Scientist: This site mixes exposed aromatic and aliphatic side chains with many lysines, so a binder has to cover greasy patches while accommodating the charges around them. The target is a Single Cache domain-containing protein from Spirochaetota.

Target sequence: MKKTKSQFLAMLLLLCCSISFAEELSEKEKKSIVVKLVQRGVEFIKTNGIEKAKEEFANKKGAFLQGEFYLFVLRDDGLTIVNGGVPKLNNKNVIDFKDSNGKYFVKDFIKTANTSGKGWVSYVWPHKITKKMINKNTYIEKIPGTNLLVCGGY

Starting binder, a 64-residue minibinder: MSEYSEAIEYVEKLLEKLSKGETISPEDLEKGYYLLEYGEFDDDEAFDEFFEKFQEFLRMLFKQ

Co-folded model of the target and the binder:
């Protein structure tokens, strides 16, 4: 029967399309993921405190490591409180980081937090695979009433 | 050779370049930041030594 073959082919095509859509995220999708992740991080700190956030944001099986996406929390003087993707940076001050274009992007994170409360900063950073500097976008949100910034990038 | 040895040797070469007045390229910075985020270090003390030297390099490179 024609319908039986068509249903099987359509199901295979849907499976192939699903696999294709899962392979790469658009810029819009990455931005949405990062904003939601940062917002969830802010709420987690407000509810559970910073000490619990230090543990949970670095938890490889936790809710704050999603593929390539992770959170980092800075104090407004550039001290790393926790970096879920690069735990070795914990307790390191990164205020002097400057990209190859001369941009003090950590100072820009702090400026964004202190002026707008939240926003995006773009800078260049090495890609994991190619090892070359590529454009990176970091979303920052200040936790009101604190000196803490919750950050996430793509 | 371990990534710890390569990372320290790399940063010491950068500091030497600056002391001789040699030009630091974007590629010189790329490797430093790559090691910082993606490098595998034997322990926290190894990373701390790399980080301190790399920060010294950045301060000297961008001195005002």
């Amino acid at each position: 029967m024609k319908k039986t073959k068509s249903q099987f082919l359509a199901m295979l095509l849907l499976l192939c399309c699903s696999i294709s859509f899962a392979e790469e995220l658009s810029e819009k999708e990455k931005k949405s993921i990062v904003v939601k992740l940062v917002q969830r991080g802010v709420e987690f700190i407000k509810t559970n405190g910073i000490e619990k956030a230090k543990e949970e944001f670095a938890n490889k099986k936790g809710a704050f490591l999603q593929g390539e996406f992770y959170l980092f929390v800075l104090r407004d003087d550039g001290l790393t409180i926790v970096n879920g993707g690069v735990p070795k940076l914990n307790n390191k001050n990164v205020i002097d980081f400057k990209d190859s274009n001369g941009k003090y992007f950590v100072k820009d994170f702090i400026k964004t937090a202190n002026t707008s409360g939240k926003g995006w900063v773009s800078y260049v950073w090495p890609h994991k695979i190619t090892k070359k500097m590529i454009n990176k976008n970091t979303y920052i949100e200040k936790i009101p009433g604190t000196n803490l910034l919750v950050c996430g990038g793509y | 050779m371990s990534e710890y040895s390569e990372a320290i040797e790399y940063v010491e070469k950068l500091l030497e370049k600056l002391s001789k007045g040699e030009t630091i390229s974007p590629e010189d910075l790329e490797k430093g930041y790559y090691l910082l985020e993606y490098g595998e270090f034997d322990d926290d003390e190894a990373f701390d030594e790399f980080f301190e030297k790399f920060q010294e390099f950045l301060r000297m490179l961008f001195k005002q």

Colleague: Every structure and binding outcome here comes from computation, not measurement. The binder meets the site mainly through its second and third helices. Residues we mention numbered 70 or above are the target's, and the rest are the binder's.

Scientist: The first trial is Tyr33Trp, in the second helix. Would it outcompete the starting design?

Colleague: No, it is predicted to lose. Tyr33 nestles among the target's Phe97, Lys98, Trp125 and Pro126 and hydrogen-bonds to the Lys98 backbone. Tryptophan is bulkier and lacks the hydroxyl, which may matter, but the variant cannot be placed reliably.

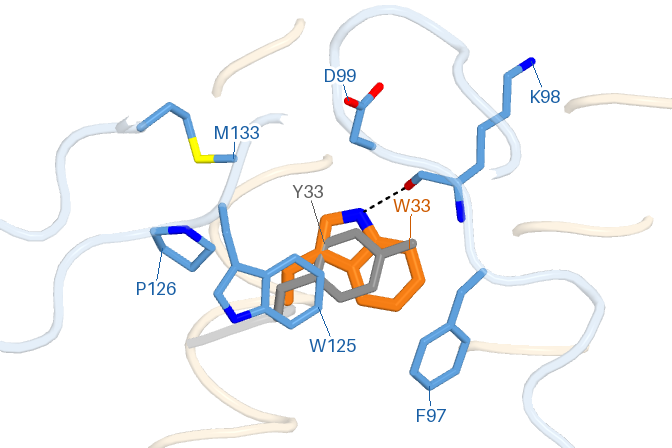
Tyr33Trp near target Phe97, Lys98, Trp125 and Pro126, with the old side chain gray, the new one orange and target residues blue. In every panel, a dashed line is a polar contact in that particular model; a bond that most other predictions lack is treated as absent in the text.

Scientist: How does predicted affinity change with Tyr33Lys plus Asp48Ile?

Colleague: It falls sharply. The swaps remove both that ring and the third helix's salt bridge from Asp48 to Lys92. Either loss could hurt, and the new pose is too uncertain to interpret.

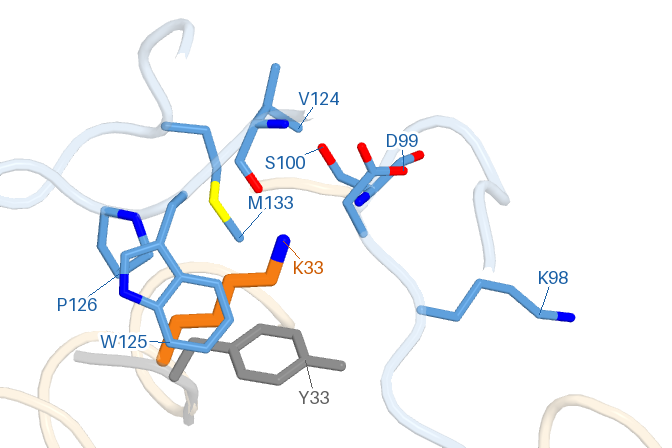
Tyr33Lys laid onto the earlier design's pose, near target Lys98, Trp125 and Pro126.

Scientist: Does Glu30Val with Gln55Thr favour binding?

Colleague: It neither helps nor hurts in the predictions. Val30 trades a hydrogen bond to the Met133 backbone for contact with Pro126, still touching Met133. In the third helix, Thr55 loses glutamine's bond to the Asn93 backbone and only grazes Phe97. Neither bond seems essential.

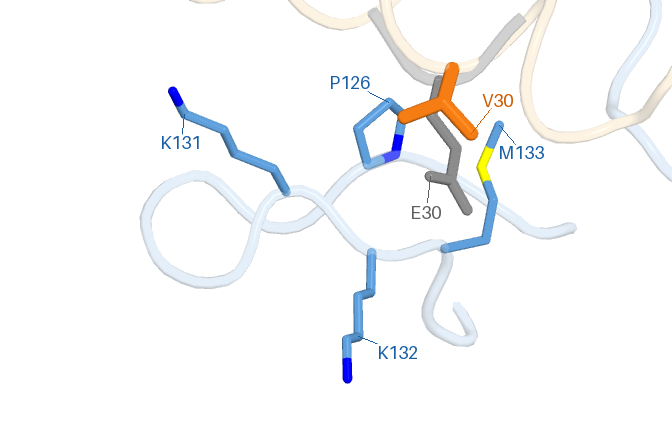
Glu30Val beside target Pro126 and Met133.

Scientist: Would Glu37Val, in the second helix, beat the starting design?

Colleague: Yes, by a wide predicted margin, and it becomes the running best. Glu37 hydrogen-bonds to Tyr70 and Trp125 while lying against Val86 and Trp125. Valine gives up those bonds, keeps the packing, adds Pro126, and bonds through its backbone to Lys88. Stripping water from a carboxylate is costly, so this greasy patch probably suits a small hydrocarbon better.

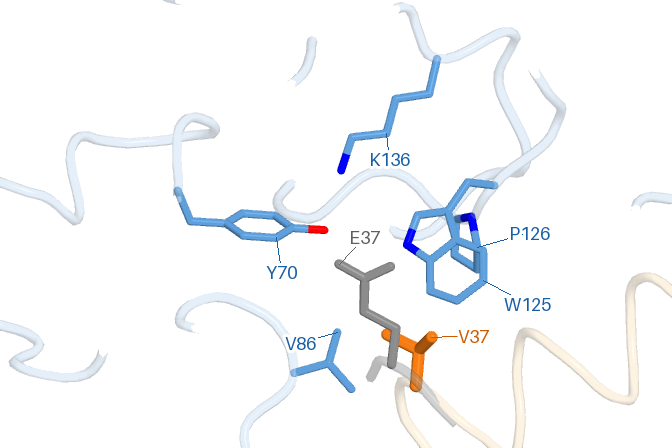
Glu37Val among target Tyr70, Val86, Trp125 and Pro126.

Scientist: What happens to predicted affinity on adding Glu30Asp and Phe62Ala?

Colleague: It rises, and both swaps carry forward. In the Val37 design, Glu30 hydrogen-bonds to Ser100 and touches Met133, and the shorter aspartate does both too. Near the binder's end, Ala62 gives up most of phenylalanine's contact with Tyr104, while Leu29 regains contact with Ser100. The contacts don't establish which swap helps.

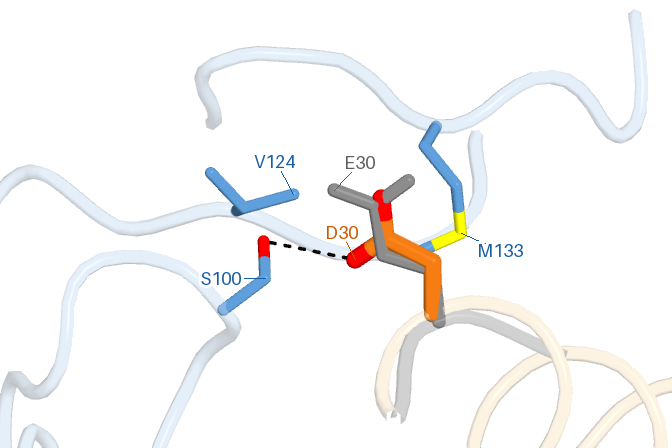
Glu30Asp beside target Ser100 and Met133.

Scientist: Do Phe54Leu and Leu61Lys, in the third helix, favour binding?

Colleague: They strongly disfavour it in the model. Phe54 only brushes Phe97, and leucine has no lasting target contact. Position 61 skims Lys98 either way. Lys61 might repel that lysine, or losing Phe54 might loosen the binder's own packing, since second-helix contacts slip too.

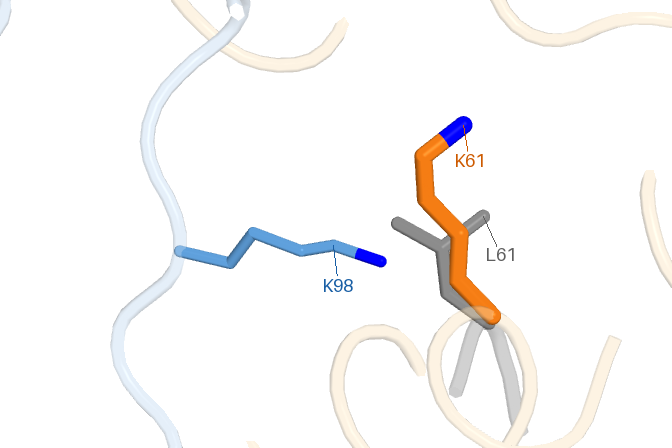
Leu61Lys near target Lys98.

Scientist: Would Leu36Val outcompete the running best?

Colleague: Plausibly not; they are predicted to be evenly matched. Leu36, in the second helix, reaches Leu89 and Phe97. The shorter valine keeps Leu89 and the backbone bond to Lys88, so reaching Phe97 from here appears optional. Leucine stays.

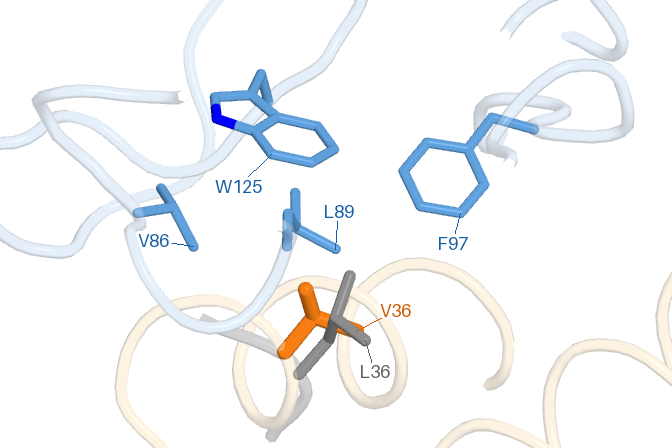
Leu36Val near target Leu89 and Phe97.

Scientist: And predicted affinity with Leu36Val plus Lys63Ala?

Colleague: It holds steady. Val36 again keeps Leu89 and loses Phe97, this time dropping its bond to Lys88 as well. Position 63, at the end of the third helix, has no persistent target contact with either side chain.

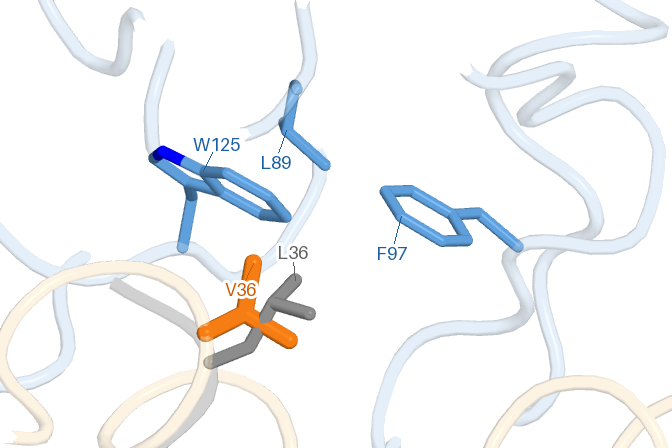
Leu36Val with target Leu89, Phe97 and Trp125.

Scientist: Is Leu58Gln, in the third helix, favourable or unfavourable?

Colleague: It is predicted to disfavour binding. Leucine rests on Phe97, whereas glutamine leaves the ring and hydrogen-bonds to the Lys98 backbone. A bond that water could also supply is probably poor payment for lost hydrophobic cover.

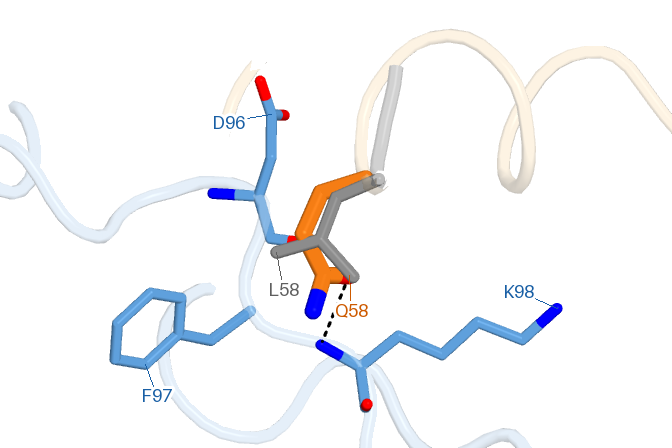
Leu58Gln near target Phe97 and Lys98.

Scientist: Would Tyr38Asp, at the end of the second helix, beat the running best?

Colleague: Plausibly not; the predictions put them level. Tyrosine lies against Pro126 and Lys131 and bonds to the backbone of His127 and Lys128. Aspartate keeps only Lys131, now as a salt bridge, which may offset the losses. Tyrosine stays.

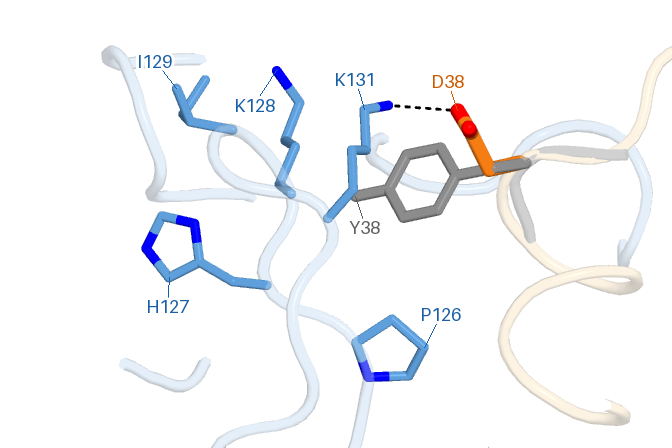
Tyr38Asp near target Pro126, His127, Lys128 and Lys131.

Scientist: How does predicted affinity respond to Leu58Arg with Arg59Ser?

Colleague: It falls. The salt bridge to Asp96 moves from position 59 to Arg58, which still touches Phe97, while Ser59 loses touch with the target. As with glutamine, a polar group may be unwelcome at 58, though Arg59Ser could share the blame.

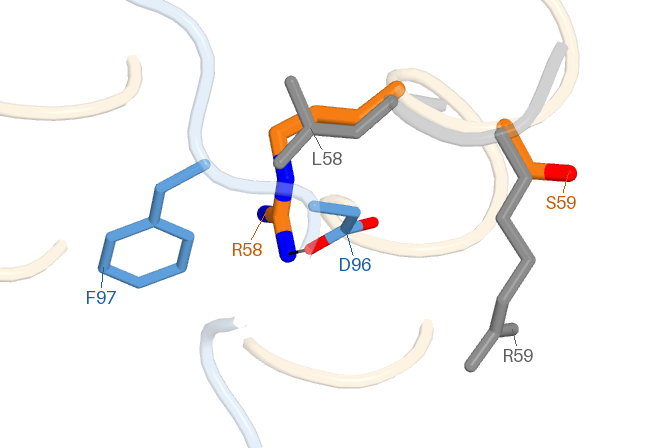
Leu58Arg and Arg59Ser near target Asp96 and Phe97.

Scientist: Do Glu52Ser and Gln55Ile, in the third helix, favour binding?

Colleague: They are predicted to, and the pair joins the running best. Ile55 exchanges glutamine's bond to the Asn93 backbone for packing against Phe97, which threonine hardly reached. Covering that ring is a plausible explanation. Position 52 makes no regular target contact before or after, but removing its charge could also contribute.

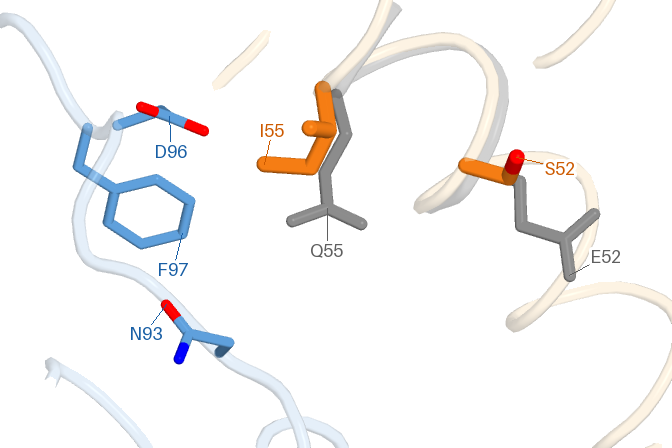
Gln55Ile and Glu52Ser, with target Asn93, Asp96 and Phe97.

Scientist: Would Leu29Ile with Leu36Val outcompete that design?

Colleague: Plausibly not; they come out even in the model. Leu29, early in the second helix, sits against Asp99 and Ser100, and isoleucine retains only Ser100. Val36 once more keeps Leu89 without Phe97. These aliphatic replacements seem tolerated, but neither carries forward.

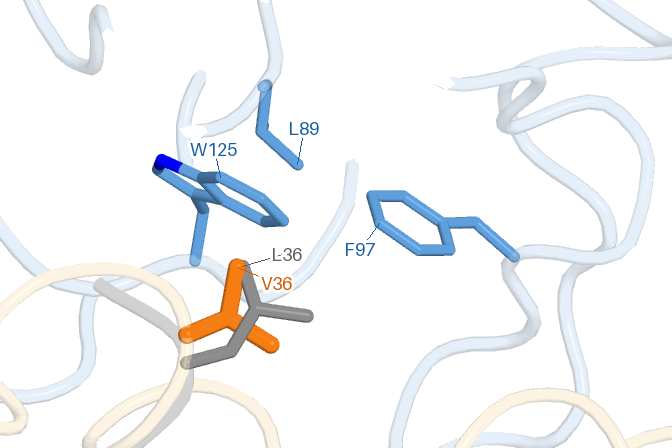
Leu36Val beside target Leu89, Phe97 and Trp125.

Scientist: What do Asp30Ser and Tyr34Phe do to predicted affinity?

Colleague: It drops steeply. Ser30 keeps Met133 but loses the hydrogen bond to Ser100. One turn along, Tyr34 only skirts Pro126 and Lys131, while phenylalanine settles against Lys131. The lost bond, charge or tyrosine hydroxyl could matter, but the earlier Val30 variant was tolerated, so an acid at 30 is no general requirement.

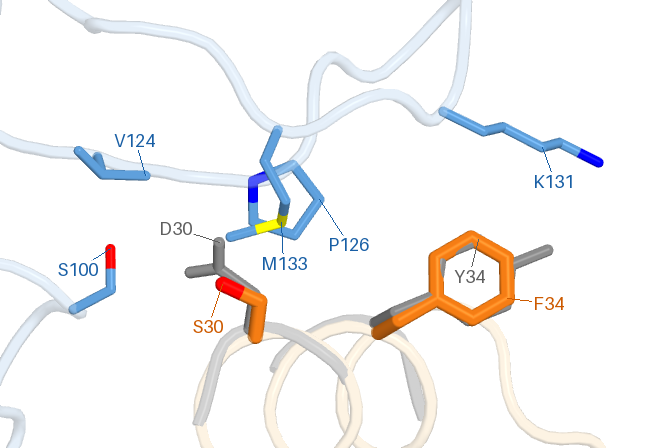
Asp30Ser and Tyr34Phe near target Ser100, Pro126, Lys131 and Met133.

Scientist: Does Leu29Lys favour binding?

Colleague: It is predicted to disfavour it strongly. Lysine keeps Ser100 and loses Asp99, forming no salt bridge. Isoleucine loses the same contact harmlessly, so the likelier cause is an unpaired positive charge at this lysine-rich surface.

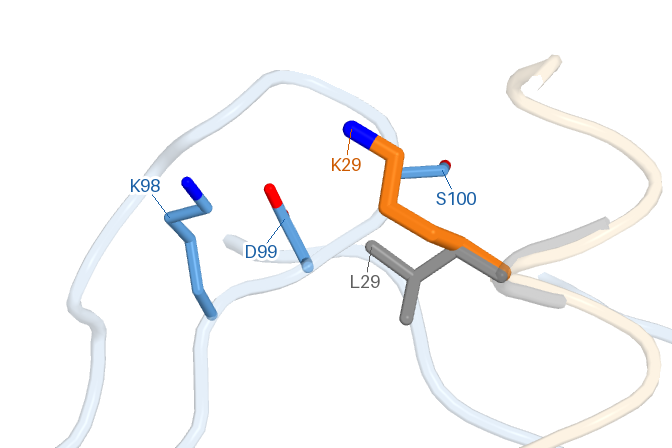
Leu29Lys near target Lys98, Asp99 and Ser100.

Scientist: Would Arg59Lys beat the running best?

Colleague: Plausibly not; the prediction is roughly a tie. Lysine still touches Asp96 but lacks arginine's salt bridge. That pairing may be worth little, or a nearby positive charge may suffice. Arginine stays.

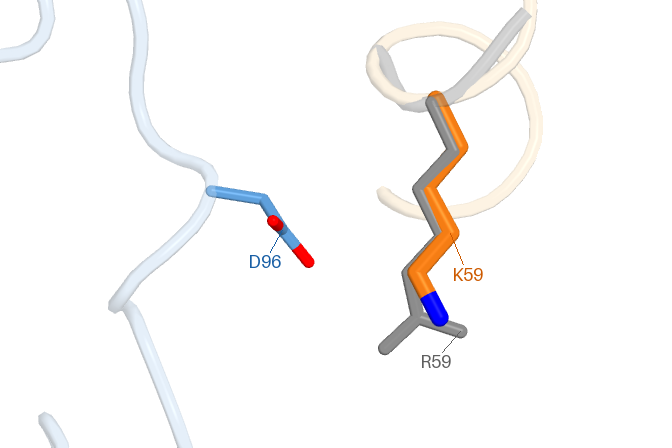
Arg59Lys beside target Asp96.

Scientist: How does predicted affinity change with Leu29Asn?

Colleague: It falls. Asparagine keeps Ser100 and replaces leucine's packing on Asp99 with hydrogen bonds to the Lys98 and Asp99 backbone. Those apparently fail to make up for the nonpolar surface that leucine or isoleucine offers.

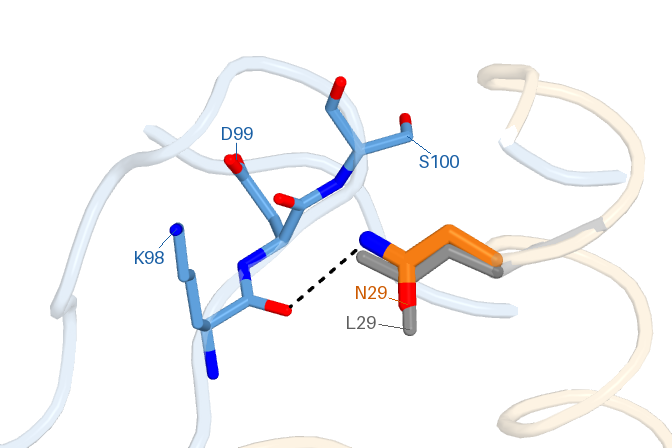
Leu29Asn beside target Lys98, Asp99 and Ser100.

Scientist: Does Leu29Tyr with Ala62Glu favour binding?

Colleague: It heavily disfavours it in the predictions. Tyr29 keeps leucine's contacts and adds packing and a backbone bond at Lys98. Glu62 touches and hydrogen-bonds to Tyr104, which alanine scarcely reaches. Those gains don't explain the decline; an oversized ring or a partly buried charge might.

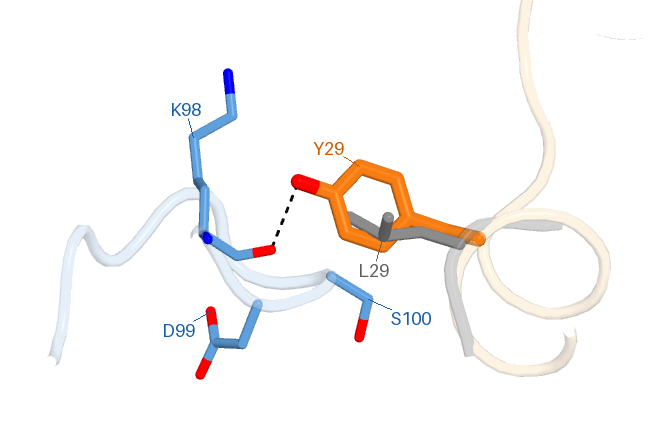
Leu29Tyr beside target Lys98, Asp99 and Ser100.

Scientist: Which design is best overall?

Colleague: The one carrying Glu30Asp, Glu37Val, Glu52Ser, Gln55Ile and Phe62Ala. It is predicted to bind far better than the start, with a confidently modelled interface.

Final sequence: MSEYSEAIEYVEKLLEKLSKGETISPEDLDKGYYLLVYGEFDDDEAFDEFFSKFIEFLRMLAKQ

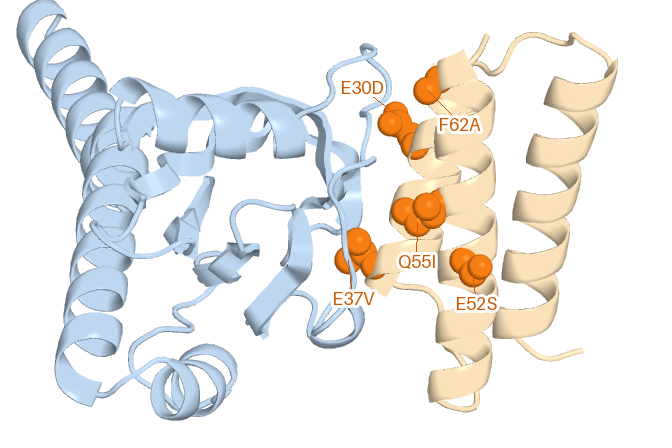
The whole final complex, with the target pale blue, the binder pale orange and side chains that differ from the start as orange spheres.

Scientist: So what does this target want from a binder?

Colleague: The predictions favour nonpolar cover for its greasy patches. That means valine at binder position 37, against Val86, Trp125 and Pro126, and leucine at 58 on Phe97, alongside Phe51 and probably Ile55. They favour keeping Tyr33 between Phe97 and Trp125, and leucine or isoleucine at 29 by Ser100.

Around that core, Asp30 bonds to Ser100 and Asp48 pairs with Lys92, though neither is tested alone. There is latitude at 36 for leucine or valine, at 38 for tyrosine or aspartate, and at 59 for arginine or lysine.

The predictions argue against glutamate at 37, tryptophan at 33, and polar or charged side chains at 29 and 58. They also discourage pairing Phe54Leu with Leu61Lys, or Asp30Ser with Tyr34Phe. On this surface, a new hydrogen bond is not expected to repay the loss of a well-placed aliphatic side chain.